Student: A tryptophan sits in a helix of this site, with an antibody tyrosine against it. The target is a phage related protein from Bartonella bovis: MSNVIPWIRFYLDDWASGTGGMTPEQRGIYIMLLICMYDKKSPVKEDFKTLARVCNCTEKKLATVVDYLIKNDKLVQTNEGLWNLRVEEELKEAAFIQEQEENYGN

The starting Fv, numbered sequentially along each chain, is: VH: EVQLVESGGGLVQPGGSLRLSCATSGYTISTAYMHWMRQAPGKGLEWVAGIRVDPGRISYADSVKGRFTISVDKSKNTLYLQMNSLRAEDTAVYYCARRVIPSYGKNGNSFDVWGQGTLVTVSS VL: DIQMTQSPSSLSASVGDRVTITCRASQDINNYLNWYQQKPGKAPKLLIYYADKLESGVPSRFSGSGSGTDYTLTISSLQPEDFATYYCQQSLSSPLTFGAGTKVEIK

Predicted structure:
Amino acid sequence: MSNVIPWIRFYLDDWASGTGGMTPEQRGIYIMLLICMYDKKSPVKEDFKTLARVCNCTEKKLATVVDYLIKNDKLVQTNEGLWNLRVEEELKEAAFIQEQEENYGN
Amino acid sequence: EVQLVESGGGLVQPGGSLRLSCATSGYTISTAYMHWMRQAPGKGLEWVAGIRVDPGRISYADSVKGRFTISVDKSKNTLYLQMNSLRAEDTAVYYCARRVIPSYGKNGNSFDVWGQGTLVTVSS
Amino acid sequence: DIQMTQSPSSLSASVGDRVTITCRASQDINNYLNWYQQKPGKAPKLLIYYADKLESGVPSRFSGSGSGTDYTLTISSLQPEDFATYYCQQSLSSPLTFGAGTKVEIK
Repeated sequence: MSNVIPWIRFYLDDWASGTGGMTPEQRGIYIMLLICMYDKKSPVKEDFKTLARVCNCTEKKLATVVDYLIKNDKLVQTNEGLWNLRVEEELKEAAFIQEQEENYGN
Repeated sequence: EVQLVESGGGLVQPGGSLRLSCATSGYTISTAYMHWMRQAPGKGLEWVAGIRVDPGRISYADSVKGRFTISVDKSKNTLYLQMNSLRAEDTAVYYCARRVIPSYGKNGNSFDVWGQGTLVTVSS
Repeated sequence: DIQMTQSPSSLSASVGDRVTITCRASQDINNYLNWYQQKPGKAPKLLIYYADKLESGVPSRFSGSGSGTDYTLTISSLQPEDFATYYCQQSLSSPLTFGAGTKVEIK
């Protein structure tokens, strides 16, 4: 485990609007998958045994919700696993901010 | 409804300057990726410049670096392109466009709204 | 810089034909590929984003496919309103780049 306590900016309207048609279970699985992507900083392999444990659900339920998320453009599939472009955007902005802080002279 | 309206195009001599405006409505420009594209008569599309207002990030095509400045006036919800040291090859229709910011609801990252364009002619 | 090579540069087709346009990137662009339609005197209109996702309001006869460096726009049954110029565009990194365009003309 990293010694750094990770956190992210959370855009309230983005989340509420983007997930407005989803059940609480779908939302809960979705946010946990997003957390995995943020923690890894890269796509998450489709290892449903491991991911189901992380999401506290059955593998069957996870597979159903992941299929829903892909079909409804909440997740994308890559050669390296499940991904999300909002996560990617936020990671890029965090890296940009860190680079600016390193360049301010001291 | 999101609308983008460009203005400020015209005829200018080489070495001259123009300032293009892109008035936006139905959308808050301060949290957007806004871009300028151009299209020379009878030619394809070329990306010119982009700005993300918060956090501030600006990028330019090499062909315009040092000559063009992209900016936003948040209070007027307006995008600008200041074009200096104009050359004949800058002759084009200039479009402003909104770049979709990816969201937790949709993974798009494309130019989903375009203005109708404003013509810039650089000729002696 | 990522170069986008689009082919063909033009094609002639009849109403009802299946039309295929290809776009090749000089490096892997991870499906960060958009397709636009432009009619004479008009601004471009977004058709497909992220390689294969249909923009809202775009007819289902338009579809996108591909991955890595090779991408395809398909019109399954060409309609009179589809005669236009089509552009691919990579959105992976700046400078953002477009293909040179494919003009689809009536045969």

Tutor: The structures and the changes in binding are all predicted, not measured. Residues marked VH or VL are the antibody's; the others, like that tryptophan, Trp15, are the target's.

Student: The first trial is VH K106F with VL Y50L. The lysine grazes Asp73; the tyrosine rests on Val76 and Leu85.

Tutor: The calculation disfavors it. VH Phe106 packs against Asp73, but VL Leu50 misses Val76, and VH Asn107 loses hydrogen bonds to Asp73. Either loss could matter.

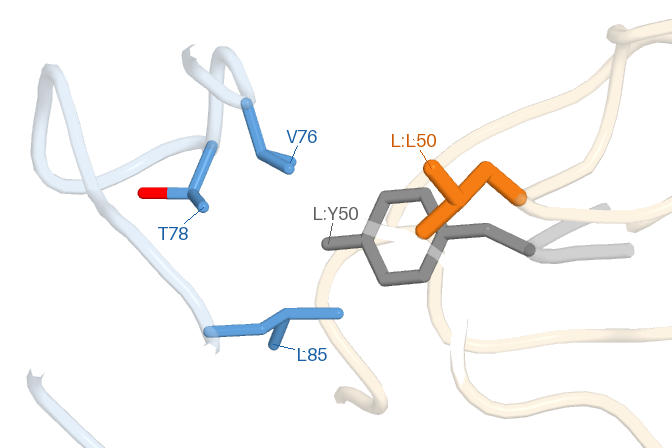
VL Y50L near Val76 and Leu85, with the old side chain gray, the new orange and the target blue. In every panel, a dashed line is a polar contact in that particular model; the text follows the consensus of the predictions, so the two can differ.

Student: What about VH P55W/G56A, in CDR-H2? The proline brushes Glu93; the glycine has no steady partner.

Tutor: It is predicted to be tolerated, without gain, so the start remains the working design. VH Trp55 packs on Glu93, perhaps offsetting VH Arg52's lost salt bridge there.

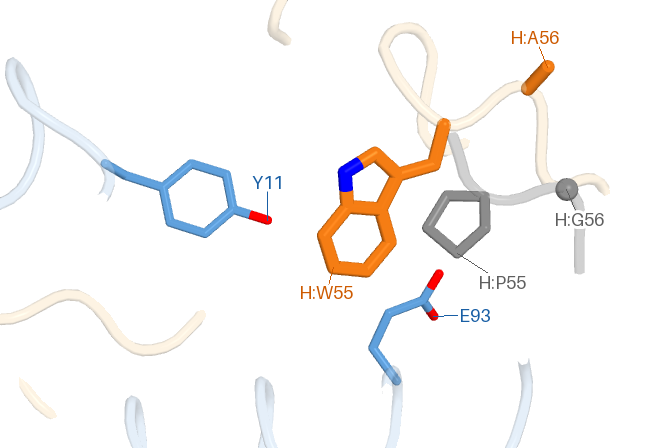
VH P55W/G56A near Tyr11 and Glu93.

Student: And VH D54S/N107S? The aspartate makes no lasting contact. The asparagine, in CDR-H3, hydrogen-bonds to the backbone of Asp73, Lys74 and Leu85.

Tutor: The predicted effect is positive, and both are kept. VH Ser107 concentrates its hydrogen bonds on Asp73, suggesting a snug fit against that loop. VH Ser54 makes no steady contact, though removing a negative charge near an acidic helix may help.

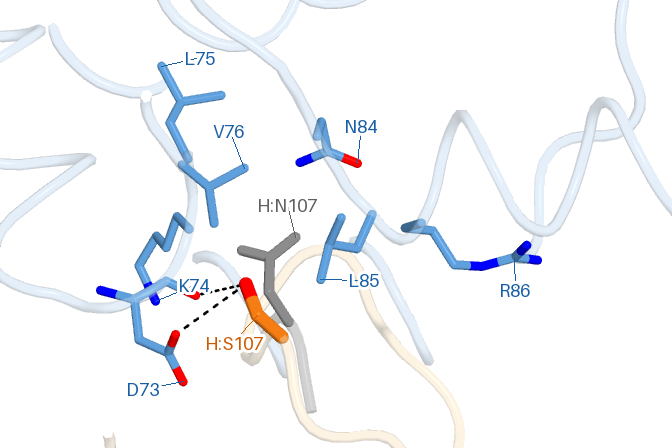
VH N107S beside Asp73, Lys74 and Leu85.

Student: Next is VH S103T/Y104F. The serine skims Asp14 and Arg86. The tyrosine packs among Asp14, Trp15, Leu34 and Arg86, and hydrogen-bonds to Tyr38.

Tutor: This is predicted to bind more weakly. VH Thr103 packs on Asp14, and VH Phe104 fills the pocket but has no hydroxyl for Tyr38, a plausible cost.

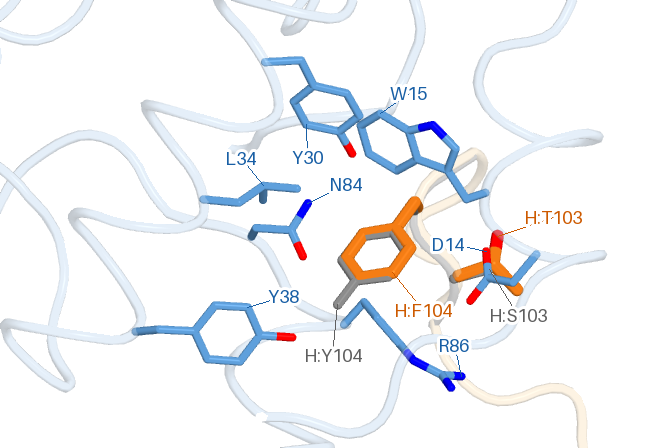
VH S103T/Y104F among Asp14, Trp15 and Tyr38.

Student: Suppose VH Y104F/S107G, changing the pocket tyrosine and the serine bonded to Asp73?

Tutor: The calculation strongly disfavors it. The ring still packs, but its hydrogen bonds vanish, as do those from VH position 107 to Asp73. Both footholds probably loosen together.

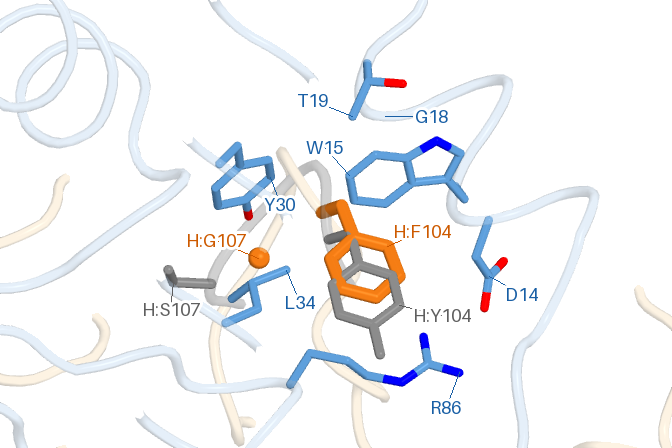
VH Y104F/S107G with Asp14, Trp15 and Tyr30.

Student: How about VL Y50I/K53R, in CDR-L2? The tyrosine covers Val76 and Leu85; the lysine pairs with Asp73.

Tutor: It is predicted to be advantageous and joins the working design. VL Ile50 retains both hydrophobic contacts, unlike the earlier leucine. VL Arg53 keeps the salt bridge and adds a hydrogen bond to the Leu75 backbone. Either could explain the gain.

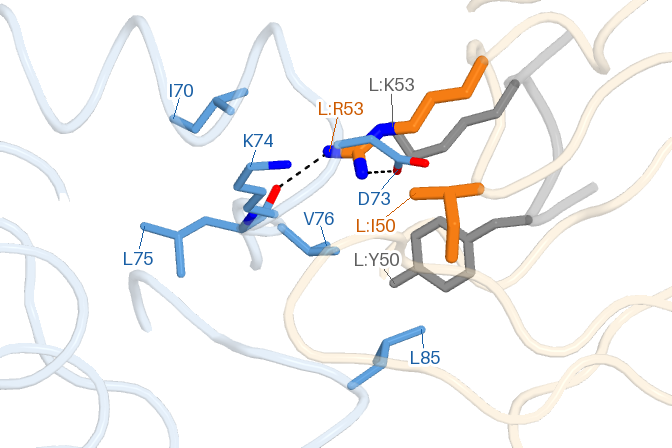
VL Y50I/K53R near Asp73, Leu75 and Val76.

Student: Then VH R57H/Y104N? The arginine now pairs with Glu89 and lies on Phe96; the tyrosine sits against Trp15.

Tutor: The predicted effect is strongly negative, and no reliable complex emerges. Histidine is shorter and mostly neutral, and asparagine probably underfills the pocket.

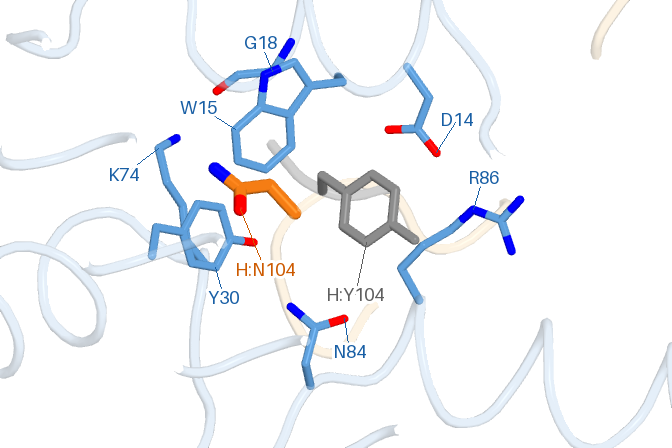
VH Y104N laid onto the working design's pose, near Asp14, Trp15 and Tyr30.

Student: What of VH P102V/Y104L? The proline rests on Leu85 and Arg86, beside the tyrosine's pocket.

Tutor: It is predicted to be very damaging, leaving the binding geometry uncertain. Leucine lacks the ring and hydroxyl, while valine may relax a loop that proline stiffens.

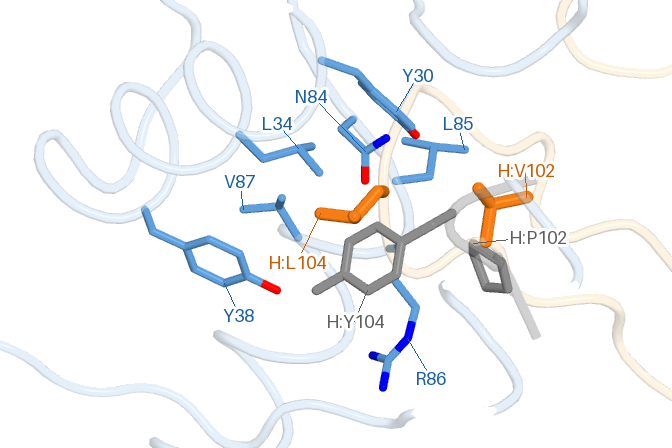
VH P102V/Y104L placed on the working design's pose, near Leu34, Leu85 and Arg86.

Student: And VH Y104H/K106L, replacing the tyrosine bonded to Tyr38 and the lysine grazing Asp73?

Tutor: It is predicted to bind far more weakly. The antibody docks differently, with VH Leu106 on Asp14. VH His104 still bonds to Tyr38, so that bond alone seems insufficient.

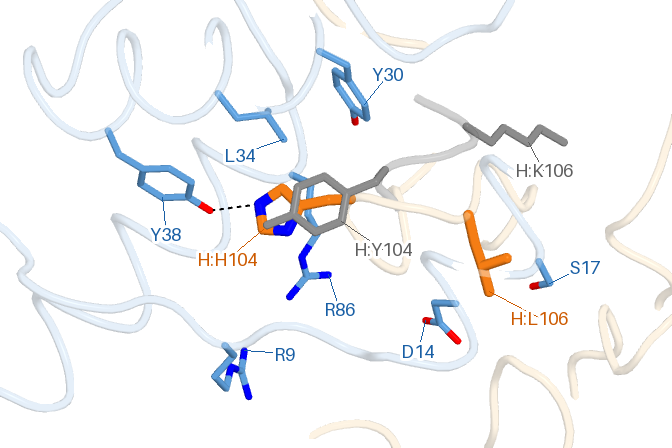
VH Y104H/K106L among Asp14, Tyr30 and Tyr38.

Student: Consider VH P102Q with VL L92Q. The proline contacts Leu85 and Arg86; the leucine only brushes Lys92.

Tutor: The calculation heavily disfavors it and settles on no dependable pose. Losing the proline's rigidity and packing is the likelier cause, since the leucine touches so little.

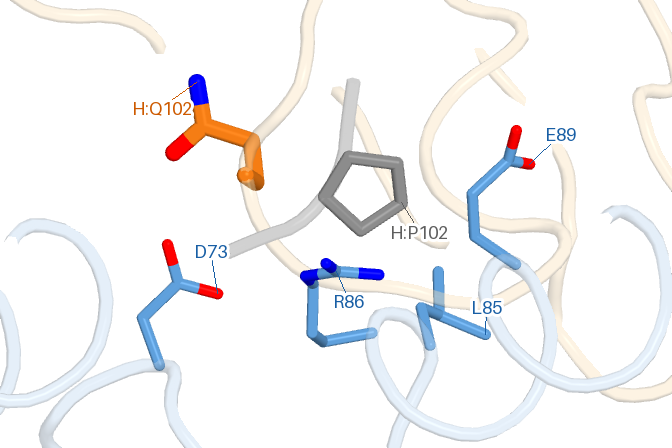
VH P102Q overlaid on the working design's pose, near Leu85 and Arg86.

Student: What happens with VH S107R and VL R53P? Both old residues hold Asp73, and the arginine also reaches Leu75.

Tutor: The predicted effect is sharply negative, with no trustworthy arrangement. Proline cannot form the salt bridge, and arginine may be too large for the serine's place.

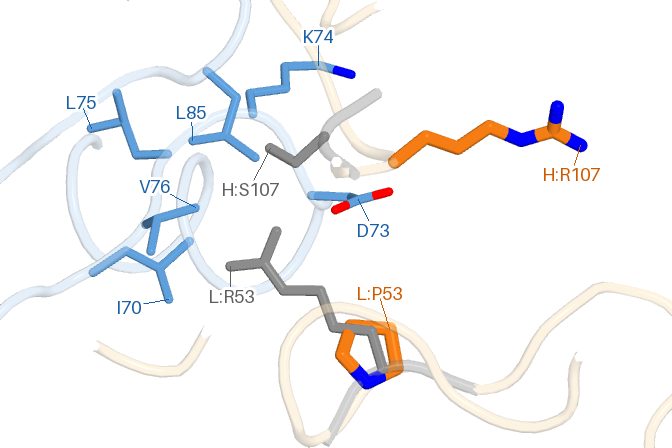
VH S107R and VL R53P laid onto the working design's pose, near Asp73 and Leu75.

Student: Take VH R52K with VL D28L. The arginine bridges Glu89 and Glu93; the aspartate hydrogen-bonds to Asn79.

Tutor: The pair is predicted to bind more tightly and is carried forward. VH Lys52 keeps both salt bridges and also packs on Glu89, possibly fitting better. VL Leu28 hardly reaches Asn79, but shedding negative charge near Glu80 could contribute.

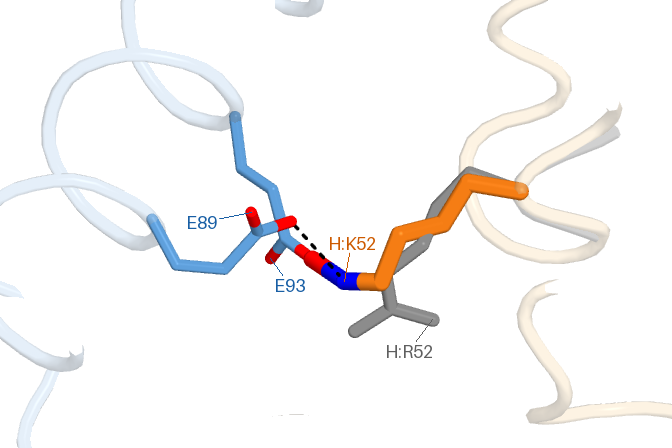
VH R52K beside Glu89 and Glu93.

Student: How does VH G56K/Y104T fare? The glycine now grazes Phe96; the tyrosine occupies the Trp15 pocket.

Tutor: It is predicted to be highly damaging, and its placement is unresolved. Threonine is probably too short for the pocket, and replacing glycine may strain CDR-H2.

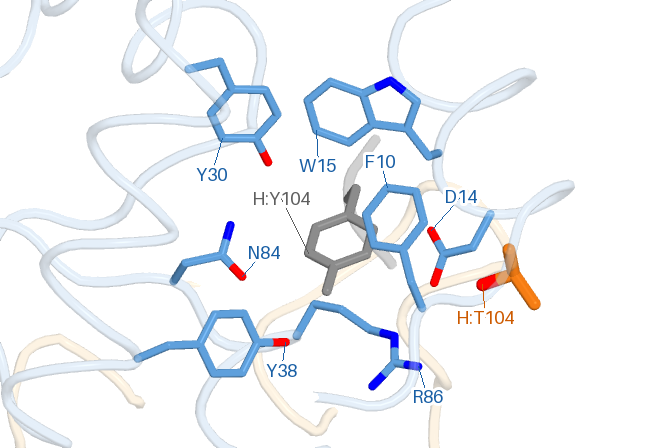
VH Y104T placed on the working design's pose, near Trp15 and Tyr38.

Student: And VH Y104F/G108I? The tyrosine reaches Tyr38; the glycine just skims Leu85.

Tutor: It is strongly disfavored by the calculation. The Tyr38 bond goes, VH Ile108 gains no real packing, and VH Ser107 loses some bonding to Asp73, suggesting that the added bulk distorts the loop.

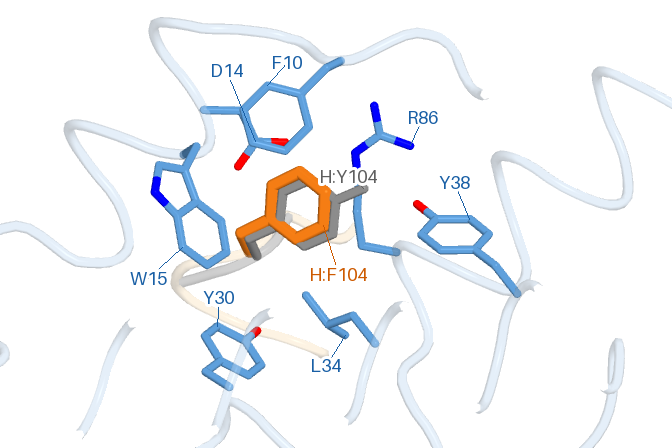
VH Y104F among Trp15, Leu34 and Tyr38.

Student: What about VH Y104W/S107N, at the tyrosine bonded to Tyr38 and the serine bonded to Asp73?

Tutor: Much weaker binding is predicted. VH Trp104 packs in the pocket but misses Tyr38, the likeliest cost. VH Asn107 regains its old contacts, so extra contacts do not guarantee improvement.

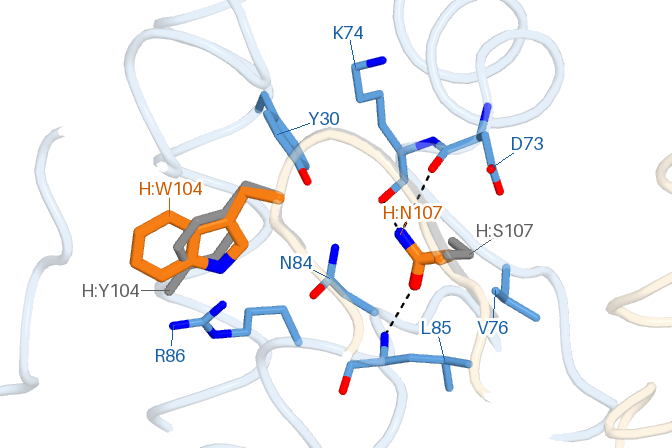
VH Y104W/S107N near Tyr30, Asp73 and Leu85.

Student: And VH S103L with VL R53K? The serine brushes Asp14 and Arg86; the arginine holds Asp73 and Leu75.

Tutor: The predicted effect is severely negative, without a credible pose. The starting design docks with that lysine, so crowding by VH Leu103 is the stronger suspect.

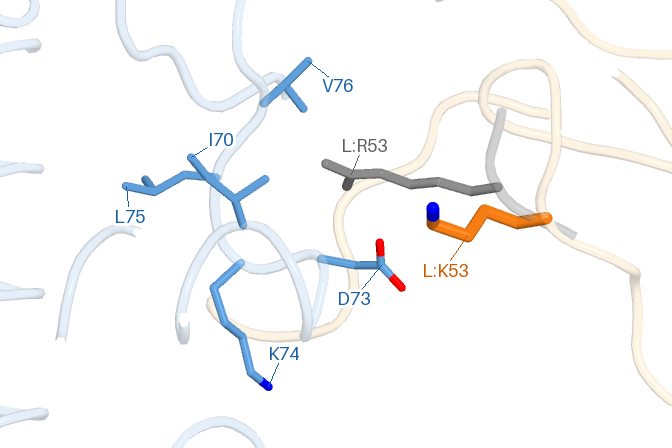
VL R53K overlaid on the working design's pose, near Asp73 and Leu75.

Student: Which design comes out best?

Tutor: The one carrying VH R52K/D54S/N107S and VL D28L/Y50I/K53R. It has a confidently modelled interface and is predicted to bind far more tightly than the start: VH: EVQLVESGGGLVQPGGSLRLSCATSGYTISTAYMHWMRQAPGKGLEWVAGIKVSPGRISYADSVKGRFTISVDKSKNTLYLQMNSLRAEDTAVYYCARRVIPSYGKSGNSFDVWGQGTLVTVSS VL: DIQMTQSPSSLSASVGDRVTITCRASQLINNYLNWYQQKPGKAPKLLIYIADRLESGVPSRFSGSGSGTDYTLTISSLQPEDFATYYCQQSLSSPLTFGAGTKVEIK

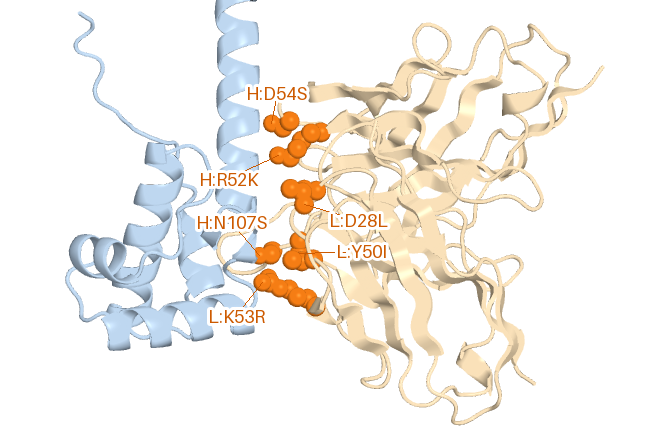
The final complex, target pale blue and antibody pale orange, with changed side chains as orange spheres.

Student: So what does this target want?

Tutor: The predictions favor tyrosine at VH 104, with its ring against Trp15 and Leu34 and its hydroxyl at Tyr38. Around it they favor VH Pro102 on Leu85 and Arg86, and small residues at VH 103 and 108.

They also favor positive charge facing the acidic patches: VH Lys52 and VH Arg57 at the Glu89 and Glu93 helix, and VL Arg53 at Asp73, which VH Ser107 also hydrogen-bonds. Val76 suits the branched, hydrophobic VL Ile50.

They disfavor replacing the pocket tyrosine or VH Pro102, crowding CDR-H3, and loosening the hold on Asp73. Because the substitutions come in pairs, each position's share remains an inference.